Student: What chemical problem does this site pose for a binder?

Tutor: It is a mixed surface. A greasy patch on a helix wants snug, water-excluding contact, while the acidic and basic residues around it want partners of the opposite charge. A binder has to satisfy both at once. The binder here is a nanobody, and its target is a DUF6968 domain-containing protein from Bosea. Everything we discuss, structures and outcomes alike, is computed from a model's scoring of the interface, not measured in a laboratory.

Student: Here are the two starting sequences, each numbered sequentially along its own chain.
Target: MIIIQRSLTYKVAAASVEIPITVHLPQHGKHDWSCAYDIAWPDGTRHGFGYGIDSTQALLLALHAIGTDIYTSDYHQSGQLYWERPGQGYGFPVPRTIRDLLIGEDARLFG
Starting nanobody, our first baseline: DVQLVESGGGLVQPGGSLRLSCAASESISDVNLLAWYRQGPGEQRELVAVINSGGRPGYADSVKGRFTISRDNAKNMVYLLMSNLRPEDTAVYYCNRFFGFPWGQGTQVTVSS
Would the p.Asn32Asp + p.Gly100Leu variant be a stronger or a weaker candidate for binding the target?

Tutor: Weaker, and by a wide margin, the model predicts. In the baseline, binder Asn32, in the first binding loop (CDR1), hydrogen-bonds to target Tyr37 and Asp69. Gly100, in the third loop (CDR3), only grazes target Tyr51. With both swaps, the model can't place the binder reliably. Asp32 would probably set a negative charge near the target's own Asp69, but the swaps came together, so neither can be singled out. The baseline stands.

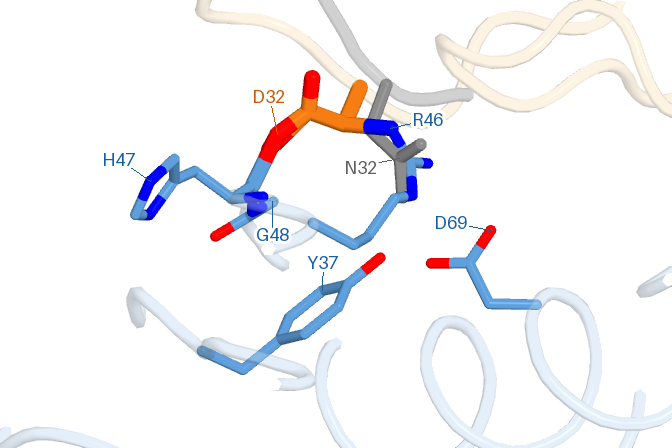
Close-up of p.Asn32Asp near target residues Tyr37 and Asp69, with the old side chain in gray, the new one in orange and the target in blue. Dashes in these pictures mark polar contacts in a single prediction; the discussion ignores those that don't recur across predictions.

Student: If p.Asn32Phe + p.Ser53Pro + p.Phe98Leu were made, would you call the result a stronger or weaker binder?

Tutor: Much weaker, by prediction. Asn32 loses its polar side chain, and so does Ser53 in the second loop (CDR2), which hydrogen-bonds to target Arg46. Phe98, in CDR3, sits against target His64, Ala65, Thr68 and Pro95. No trustworthy placement emerges for the variant. Phe32 and Pro53 probably can't replace the lost hydrogen bonds, though the trio doesn't show which swap matters most. The baseline is unchanged.

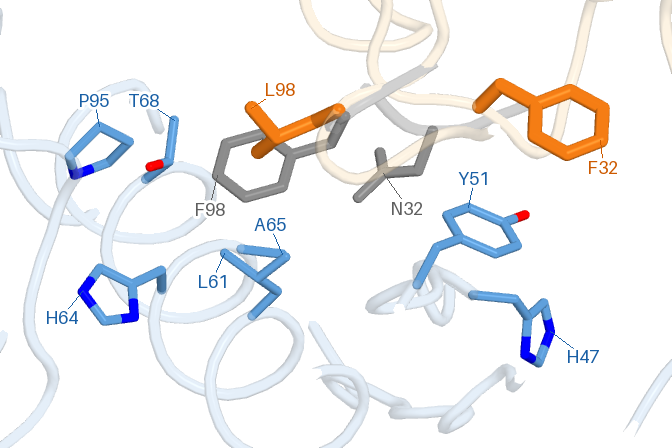
Close-up of p.Phe98Leu and p.Asn32Phe, laid onto the earlier design's pose, with target residues including Leu61, His64, Ala65 and Pro95.

Student: Suppose p.Arg56Gln + p.Tyr59Trp + p.Phe98Met were introduced into the binder. What would happen to its binding?

Tutor: It would probably weaken severely, according to the model. Arg56, in CDR2, forms a salt bridge with target Asp74 and lies against Thr72 and Gln77. Tyr59 makes only slight contact with target Thr97, Ile98 and Asp100, while Phe98 fills the greasy patch. The variant's pose is too uncertain to read new contacts from. One likely cost is that Gln56 has no positive charge to offer Asp74, but the three effects can't be separated. The baseline stays.

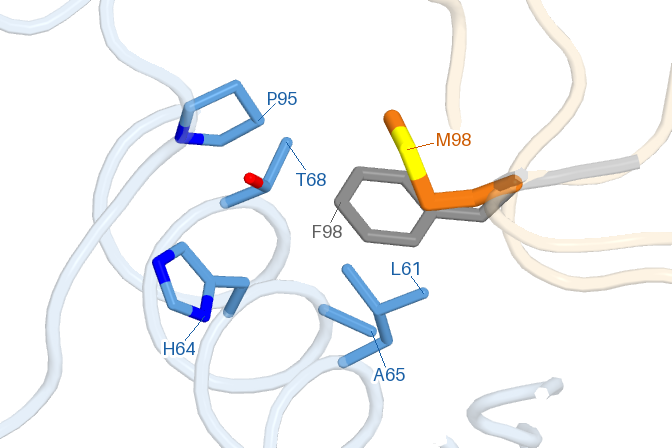
Close-up of p.Phe98Met, laid onto the earlier design's pose, with target residues Leu61, His64, Ala65, Thr68 and Pro95.

Student: What about p.Leu33Ile + p.Phe98Tyr + p.Gly100Arg? Is that bad news for binding?

Tutor: Yes, predicted binding suffers heavily. Leu33, in CDR1, contacts target Ala65 and Thr68, next to where Phe98 sits, and Gly100 lies lightly by Tyr51. Again the model finds no dependable arrangement. Tyr98 keeps the ring but adds a polar hydroxyl, which may sit poorly in a greasy contact. Any of the three swaps could be responsible, and the baseline is kept.

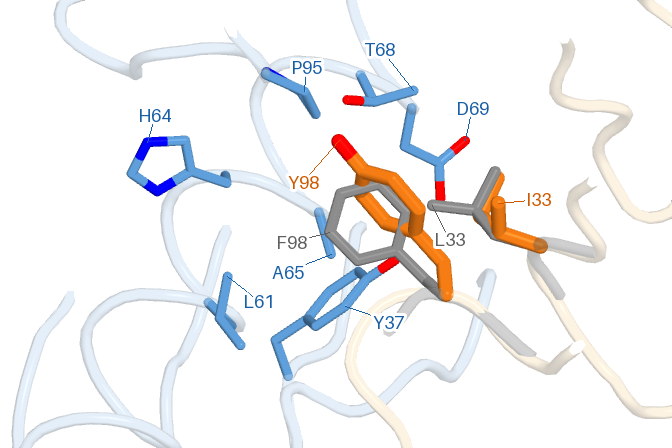
Close-up of p.Phe98Tyr and p.Leu33Ile, laid onto the earlier design's pose, with target residues including His64, Ala65, Thr68 and Pro95.

Student: Next is a single swap in CDR2. Would the p.Ser53Lys variant be a stronger or a weaker candidate?

Tutor: Weaker, and the predicted drop is large. Ser53 hydrogen-bonds to target Arg46 in the baseline. With lysine there, the binder's placement becomes unreliable. The likely reason is charge: lysine and arginine are both positive and should repel. Because nothing else changed, this loss does belong to position 53. The baseline keeps its serine.

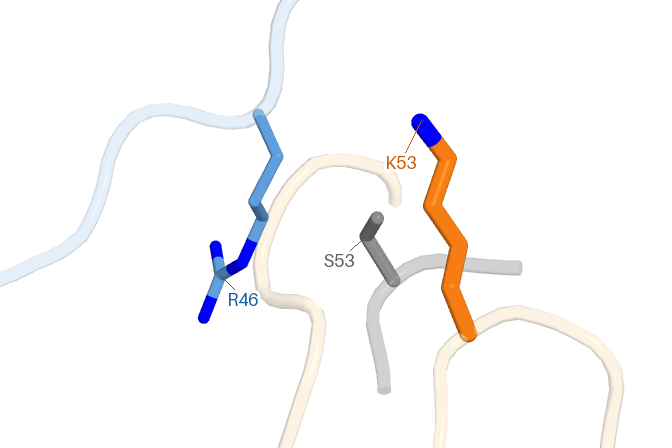
Close-up of p.Ser53Lys beside target residue Arg46.

Student: If p.Asn32Ser + p.Leu33Val + p.Phe101Ile were made, would the result be a stronger or weaker binder?

Tutor: Far weaker, the predictions say. Asn32 holds target Tyr37 and Asp69, Leu33 covers Ala65 and Thr68, and Phe101, in CDR3, rests on target Asp32, Tyr51 and Gly52. The model settles on no clear pose for the variant. Ser32 is still polar but shorter, so it may not reach both of Asn32's partners. That is only one candidate cause among three, and the baseline remains.

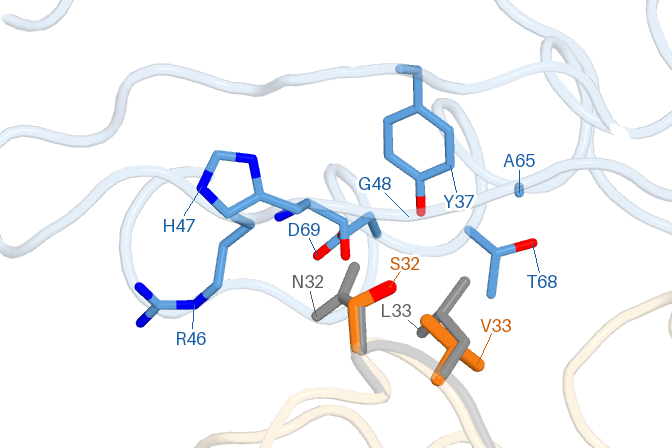
Close-up of p.Asn32Ser and p.Leu33Val, laid onto the earlier design's pose, with target residues including Tyr37, Ala65, Thr68 and Asp69.

Student: Suppose p.Ser53Arg + p.Gly58Ser + p.Tyr59Arg were introduced. What would happen to binding?

Tutor: It would probably weaken a great deal, in the model's view. Ser53 bonds to target Arg46, whereas Gly58 has a marginal contact with Thr72 and Tyr59 has marginal ones with Thr97, Ile98 and Asp100. The new pose can't be trusted. Arg53 would bring a second positive charge up to Arg46, a plausible source of repulsion, though the other two swaps may contribute. The baseline doesn't move.

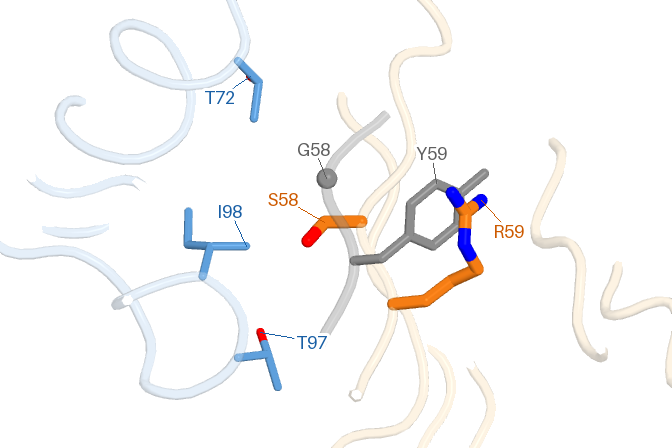
Close-up of p.Tyr59Arg and p.Gly58Ser with target residues Thr72, Thr97 and Ile98.

Student: And p.Ser53Tyr on its own? Is it bad news for binding?

Tutor: No, good news: predicted binding rises clearly. Ser53's hydrogen bond to target Arg46 is replaced by Tyr53 lying against that same arginine. Tyrosine is uncharged, and its large ring probably gives Arg46 a broader contact surface than serine can. This swap is carried forward, so the baseline now has Tyr53.

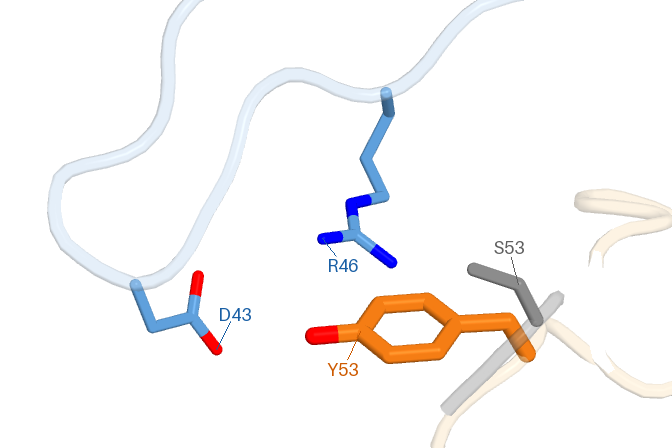
Close-up of p.Ser53Tyr with target residues Asp43 and Arg46.

Student: On that new baseline, would the p.Leu33Arg + p.Tyr53Asn + p.Arg56Tyr variant be a stronger or a weaker candidate?

Tutor: Weaker, with a large predicted loss. Leu33 now touches target Asp69 as well as Ala65 and Thr68, Tyr53 covers Arg46, and Arg56 pairs with Asp74. All three are replaced, and the model has no confidence in where the variant sits. Tyr56 can't supply the positive charge that faces Asp74, which may be part of the cost. The shares of blame stay unknown, and the baseline holds.

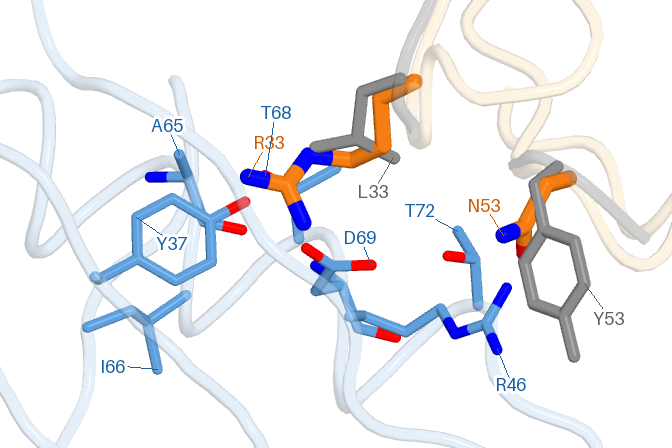
Close-up of p.Leu33Arg and p.Tyr53Asn, laid onto the earlier design's pose, with target residues including Arg46, Ala65, Thr68 and Asp69.

Student: If p.Arg97Leu + p.Phe98Val were made, both in CDR3, is the result stronger or weaker?

Tutor: Much weaker, as modelled. Arg97 hydrogen-bonds to target Tyr51 and lies against it, while Phe98 fills the patch formed by His64, Ala65, Thr68 and Pro95. No convincing pose is found for the pair. Valine is smaller than phenylalanine and has no ring, so it likely covers less of that patch. Leu97 also loses a polar group, and the two effects can't be split. The baseline is retained.

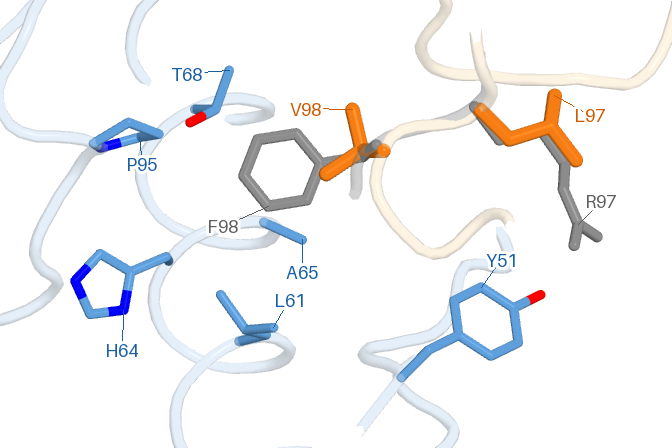
Close-up of p.Phe98Val and p.Arg97Leu, laid onto the earlier design's pose, with target residues including Tyr51, His64, Ala65 and Pro95.

Student: Suppose p.Arg56Lys were introduced. Lysine keeps the positive charge, so what would happen to binding?

Tutor: It would probably still weaken, and strongly, by prediction. Arg56 has its salt bridge to target Asp74 plus contacts with Thr72 and Gln77. With Lys56 the model can't fix the binder in place. As a single swap, it suggests that positive charge alone isn't enough here. Why lysine falls so far short, the contacts don't tell us. Arg56 stays in the baseline.

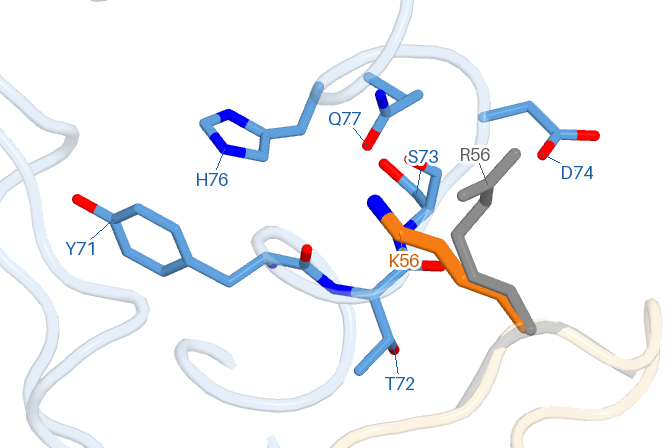
Close-up of p.Arg56Lys, laid onto the earlier design's pose, with target residues including Thr72, Asp74 and Gln77.

Student: Is p.Gly55Ser + p.Gly58Ala + p.Gly100Ala bad news for binding?

Tutor: No, it looks favorable: predicted binding clearly improves. Position 55 has no steady contact with the target before or after. Ala58 now rests on target Leu101, where Gly58 had only faint contacts, and Ala100 settles against Tyr51. Elsewhere, binder Leu47 gains Pro95, while Arg97 loses its packing against Tyr51. The small methyl groups may add a little greasy contact, but the trio shares the credit. All three are carried into the baseline.

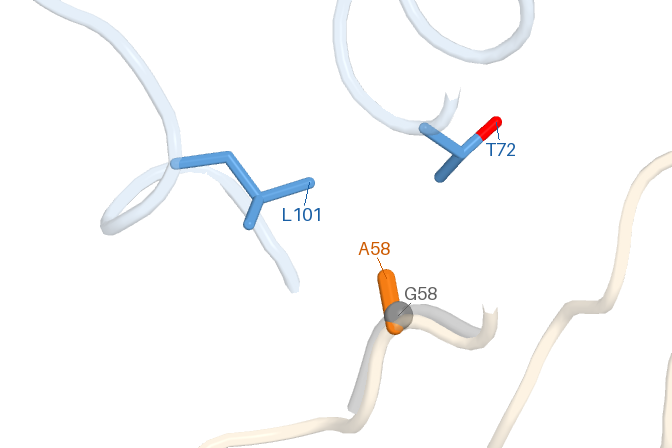
Close-up of p.Gly58Ala with target residues Thr72 and Leu101.

Student: Now p.Phe98Ile alone. Would that be a stronger or a weaker candidate?

Tutor: Weaker, by a large predicted margin. Phe98 touches target His64, Ala65, Thr68 and Pro95, but Ile98 keeps only Thr68. The neighboring Phe99 picks up His64 and Ala65, and Ala58 loses Leu101. Isoleucine is greasy but smaller and ringless, so it probably can't fill the space phenylalanine did. Here the loss is traced to position 98 alone. The baseline keeps Phe98.

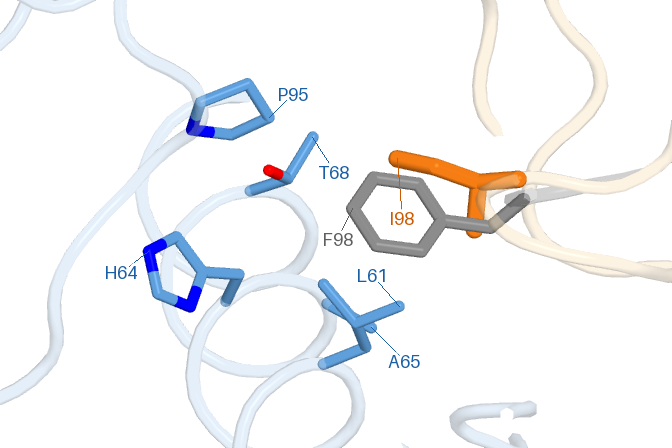
Close-up of p.Phe98Ile with target residues Leu61, His64, Ala65, Thr68 and Pro95.

Student: If p.Gly54Asp + p.Phe101Ile were made, would you call the result a stronger or weaker binder?

Tutor: Stronger, plainly so in the predictions. Gly54 has no steady target contact, but Asp54 forms a salt bridge with target Arg46, despite lying near the like-charged Asp43. Ile101 keeps Asp32 and Gly52 but gives up Tyr51. Arg56 also loses its contacts with Thr72 and Gln77, and Ala58 loses Leu101. The new opposite-charge pair may outweigh these losses, though the two swaps weren't separated. Both join the baseline.

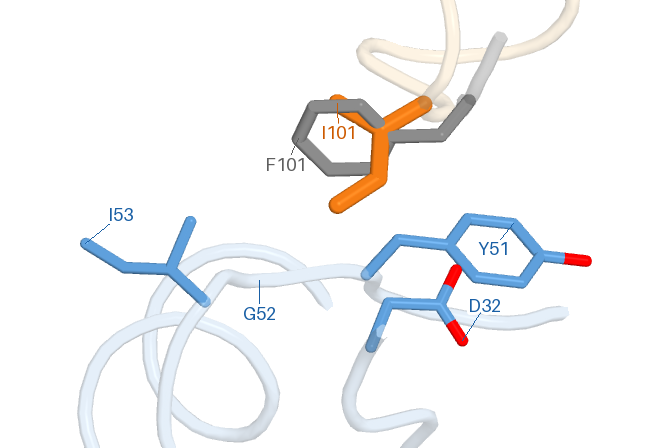
Close-up of p.Phe101Ile with target residues Asp32, Tyr51, Gly52 and Ile53.

Student: Suppose p.Asn52Tyr were introduced into CDR2. What happens?

Tutor: Binding would probably weaken badly, the model suggests. Asn52 lies against target Thr72 and hydrogen-bonds to both its side chain and its backbone. With Tyr52, the pose is no longer dependable. Tyrosine is bulkier and lacks asparagine's amide group, so it likely can't make the same bonds in the same space. Asn52 remains.

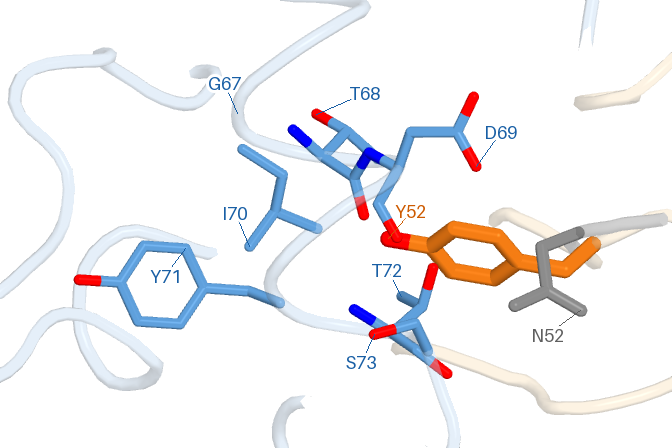
Close-up of p.Asn52Tyr, laid onto the earlier design's pose, with target residues including Asp69, Thr72 and Ser73.

Student: Is p.Leu33His + p.Val50Leu bad news for binding?

Tutor: Yes, predicted binding drops sharply, though the contacts don't explain it. His33 still touches target Ala65 and Thr68 and trades its packing on Asp69 for a hydrogen bond. Leu50, like Val50, rests on Thr68. Arg56 even gains contacts with Thr72, and Ala58 gains Ile98, while Asn52 loses its packing on Thr72. So a respectable contact list can still go with a poor prediction. The baseline is untouched.

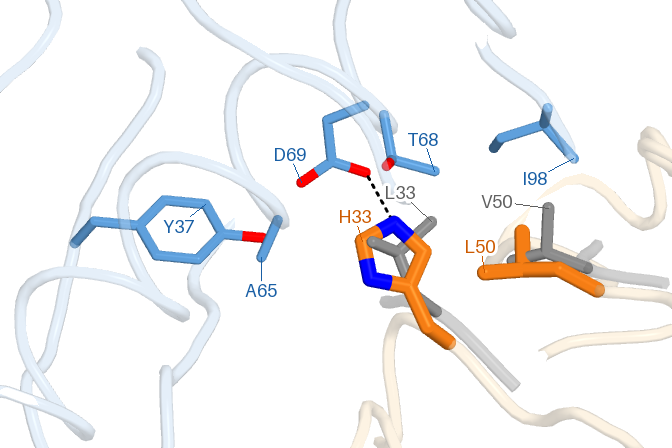
Close-up of p.Leu33His and p.Val50Leu with target residues Tyr37, Ala65, Thr68, Asp69 and Ile98.

Student: Would the p.Asn52Gln + p.Phe98Trp variant be a stronger or a weaker candidate?

Tutor: Weaker again, and by a lot, as predicted. Asn52 serves target Thr72, and Phe98 fills the patch around Ala65 and Pro95. The model finds no secure pose for the variant. Gln52 keeps the amide but is longer, and Trp98 keeps an aromatic group but is larger, so size is a plausible problem at either position. The pair can't be untangled, and the baseline stays.

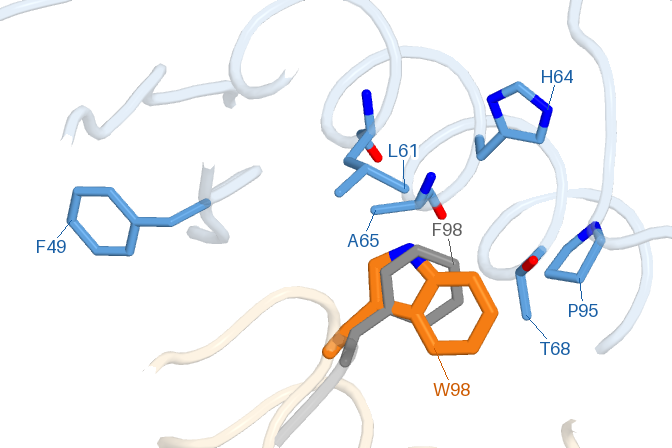
Close-up of p.Phe98Trp, laid onto the earlier design's pose, with target residues including Phe49, His64, Ala65 and Pro95.

Student: If p.Tyr53Ser + p.Ala100Gly were made, is the binder stronger or weaker?

Tutor: Neither; it is predicted to be comparable to before. Ser53 swaps tyrosine's packing on target Arg46 for a hydrogen bond, and Gly100 keeps only a trace of contact with Tyr51. Asn52 also loses its packing on Thr72, while Asp54 is no longer close to Asp43. With Asp54 already paired to Arg46, position 53 may matter less than it did earlier. The baseline is kept.

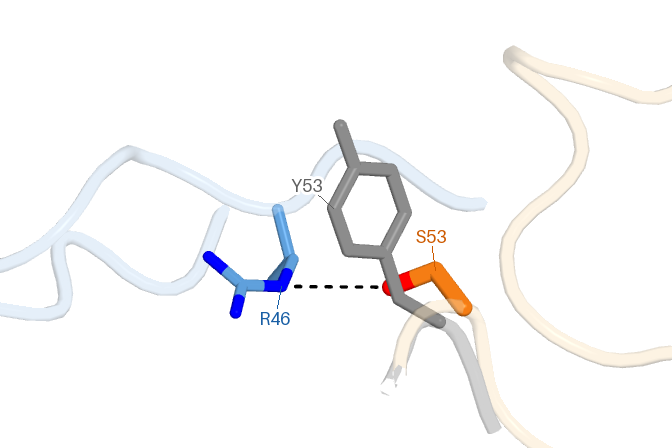
Close-up of p.Tyr53Ser beside target residue Arg46.

Student: Suppose p.Tyr53Ala + p.Ala100Gly + p.Ile101Phe were introduced. What would happen to binding?

Tutor: Probably little change at all, by the model's estimate. Ala53 has only a glancing contact with target Arg46, and Gly100 a similar one with Tyr51. Phe101 regains Tyr51 while keeping Asp32 and Gly52. That larger greasy contact may offset the smaller side chains, but the trio can't prove it. The baseline doesn't change.

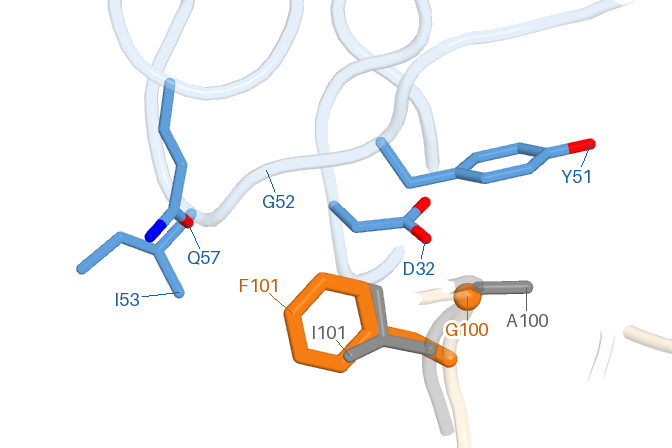
Close-up of p.Ile101Phe and p.Ala100Gly with target residues including Asp32, Tyr51 and Gly52.

Student: So which design comes out on top?

Tutor: The baseline set by p.Gly54Asp + p.Phe101Ile, which also carries Tyr53, Ser55, Ala58 and Ala100. It is predicted to be far better than the starting nanobody, with a confidently modelled interface.
Best design: DVQLVESGGGLVQPGGSLRLSCAASESISDVNLLAWYRQGPGEQRELVAVINYDSRPAYADSVKGRFTISRDNAKNMVYLLMSNLRPEDTAVYYCNRFFAIPWGQGTQVTVSS

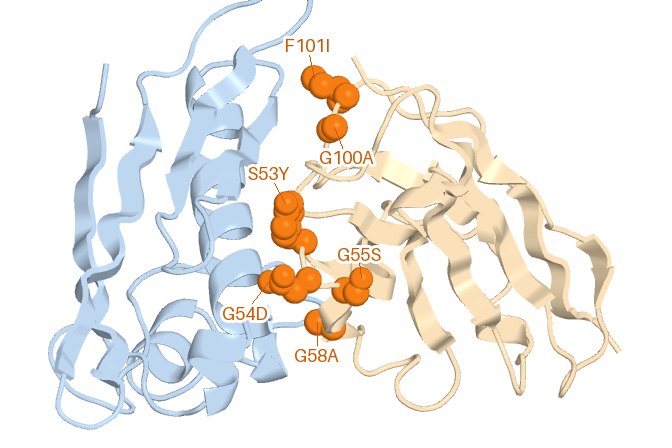
The whole final complex, with the target in pale blue, the binder in pale orange and the side chains that differ from the start as orange spheres.

Student: What does this target want from a binder, then?

Tutor: The predictions favor a phenylalanine at position 98, against target His64, Ala65, Thr68 and Pro95. Isoleucine failed there alone, and smaller, larger and more polar replacements failed in company. Next to it, Leu33 looks worth keeping, though its replacements were never tested singly.

Around that greasy center, the polar contacts look exacting. Asn52 suits Thr72, and tyrosine alone was costly there. Arg56 suits Asp74, and even lysine fell short. Asn32 probably matters for Tyr37 and Asp69, but it was only changed alongside other residues.

Near target Arg46, avoid positive charge: lysine at 53 was costly alone. Tyr53 helped early on, yet serine and alanine looked equivalent later, in combined swaps. Asp54 is a sensible partner for Arg46, with its share of the credit unproven. At 100, small residues are the safer choice, and at 101 either isoleucine or phenylalanine seems workable. Above all, the predictions favor protecting the greasy center and its polar neighbors, and exploring at the edges.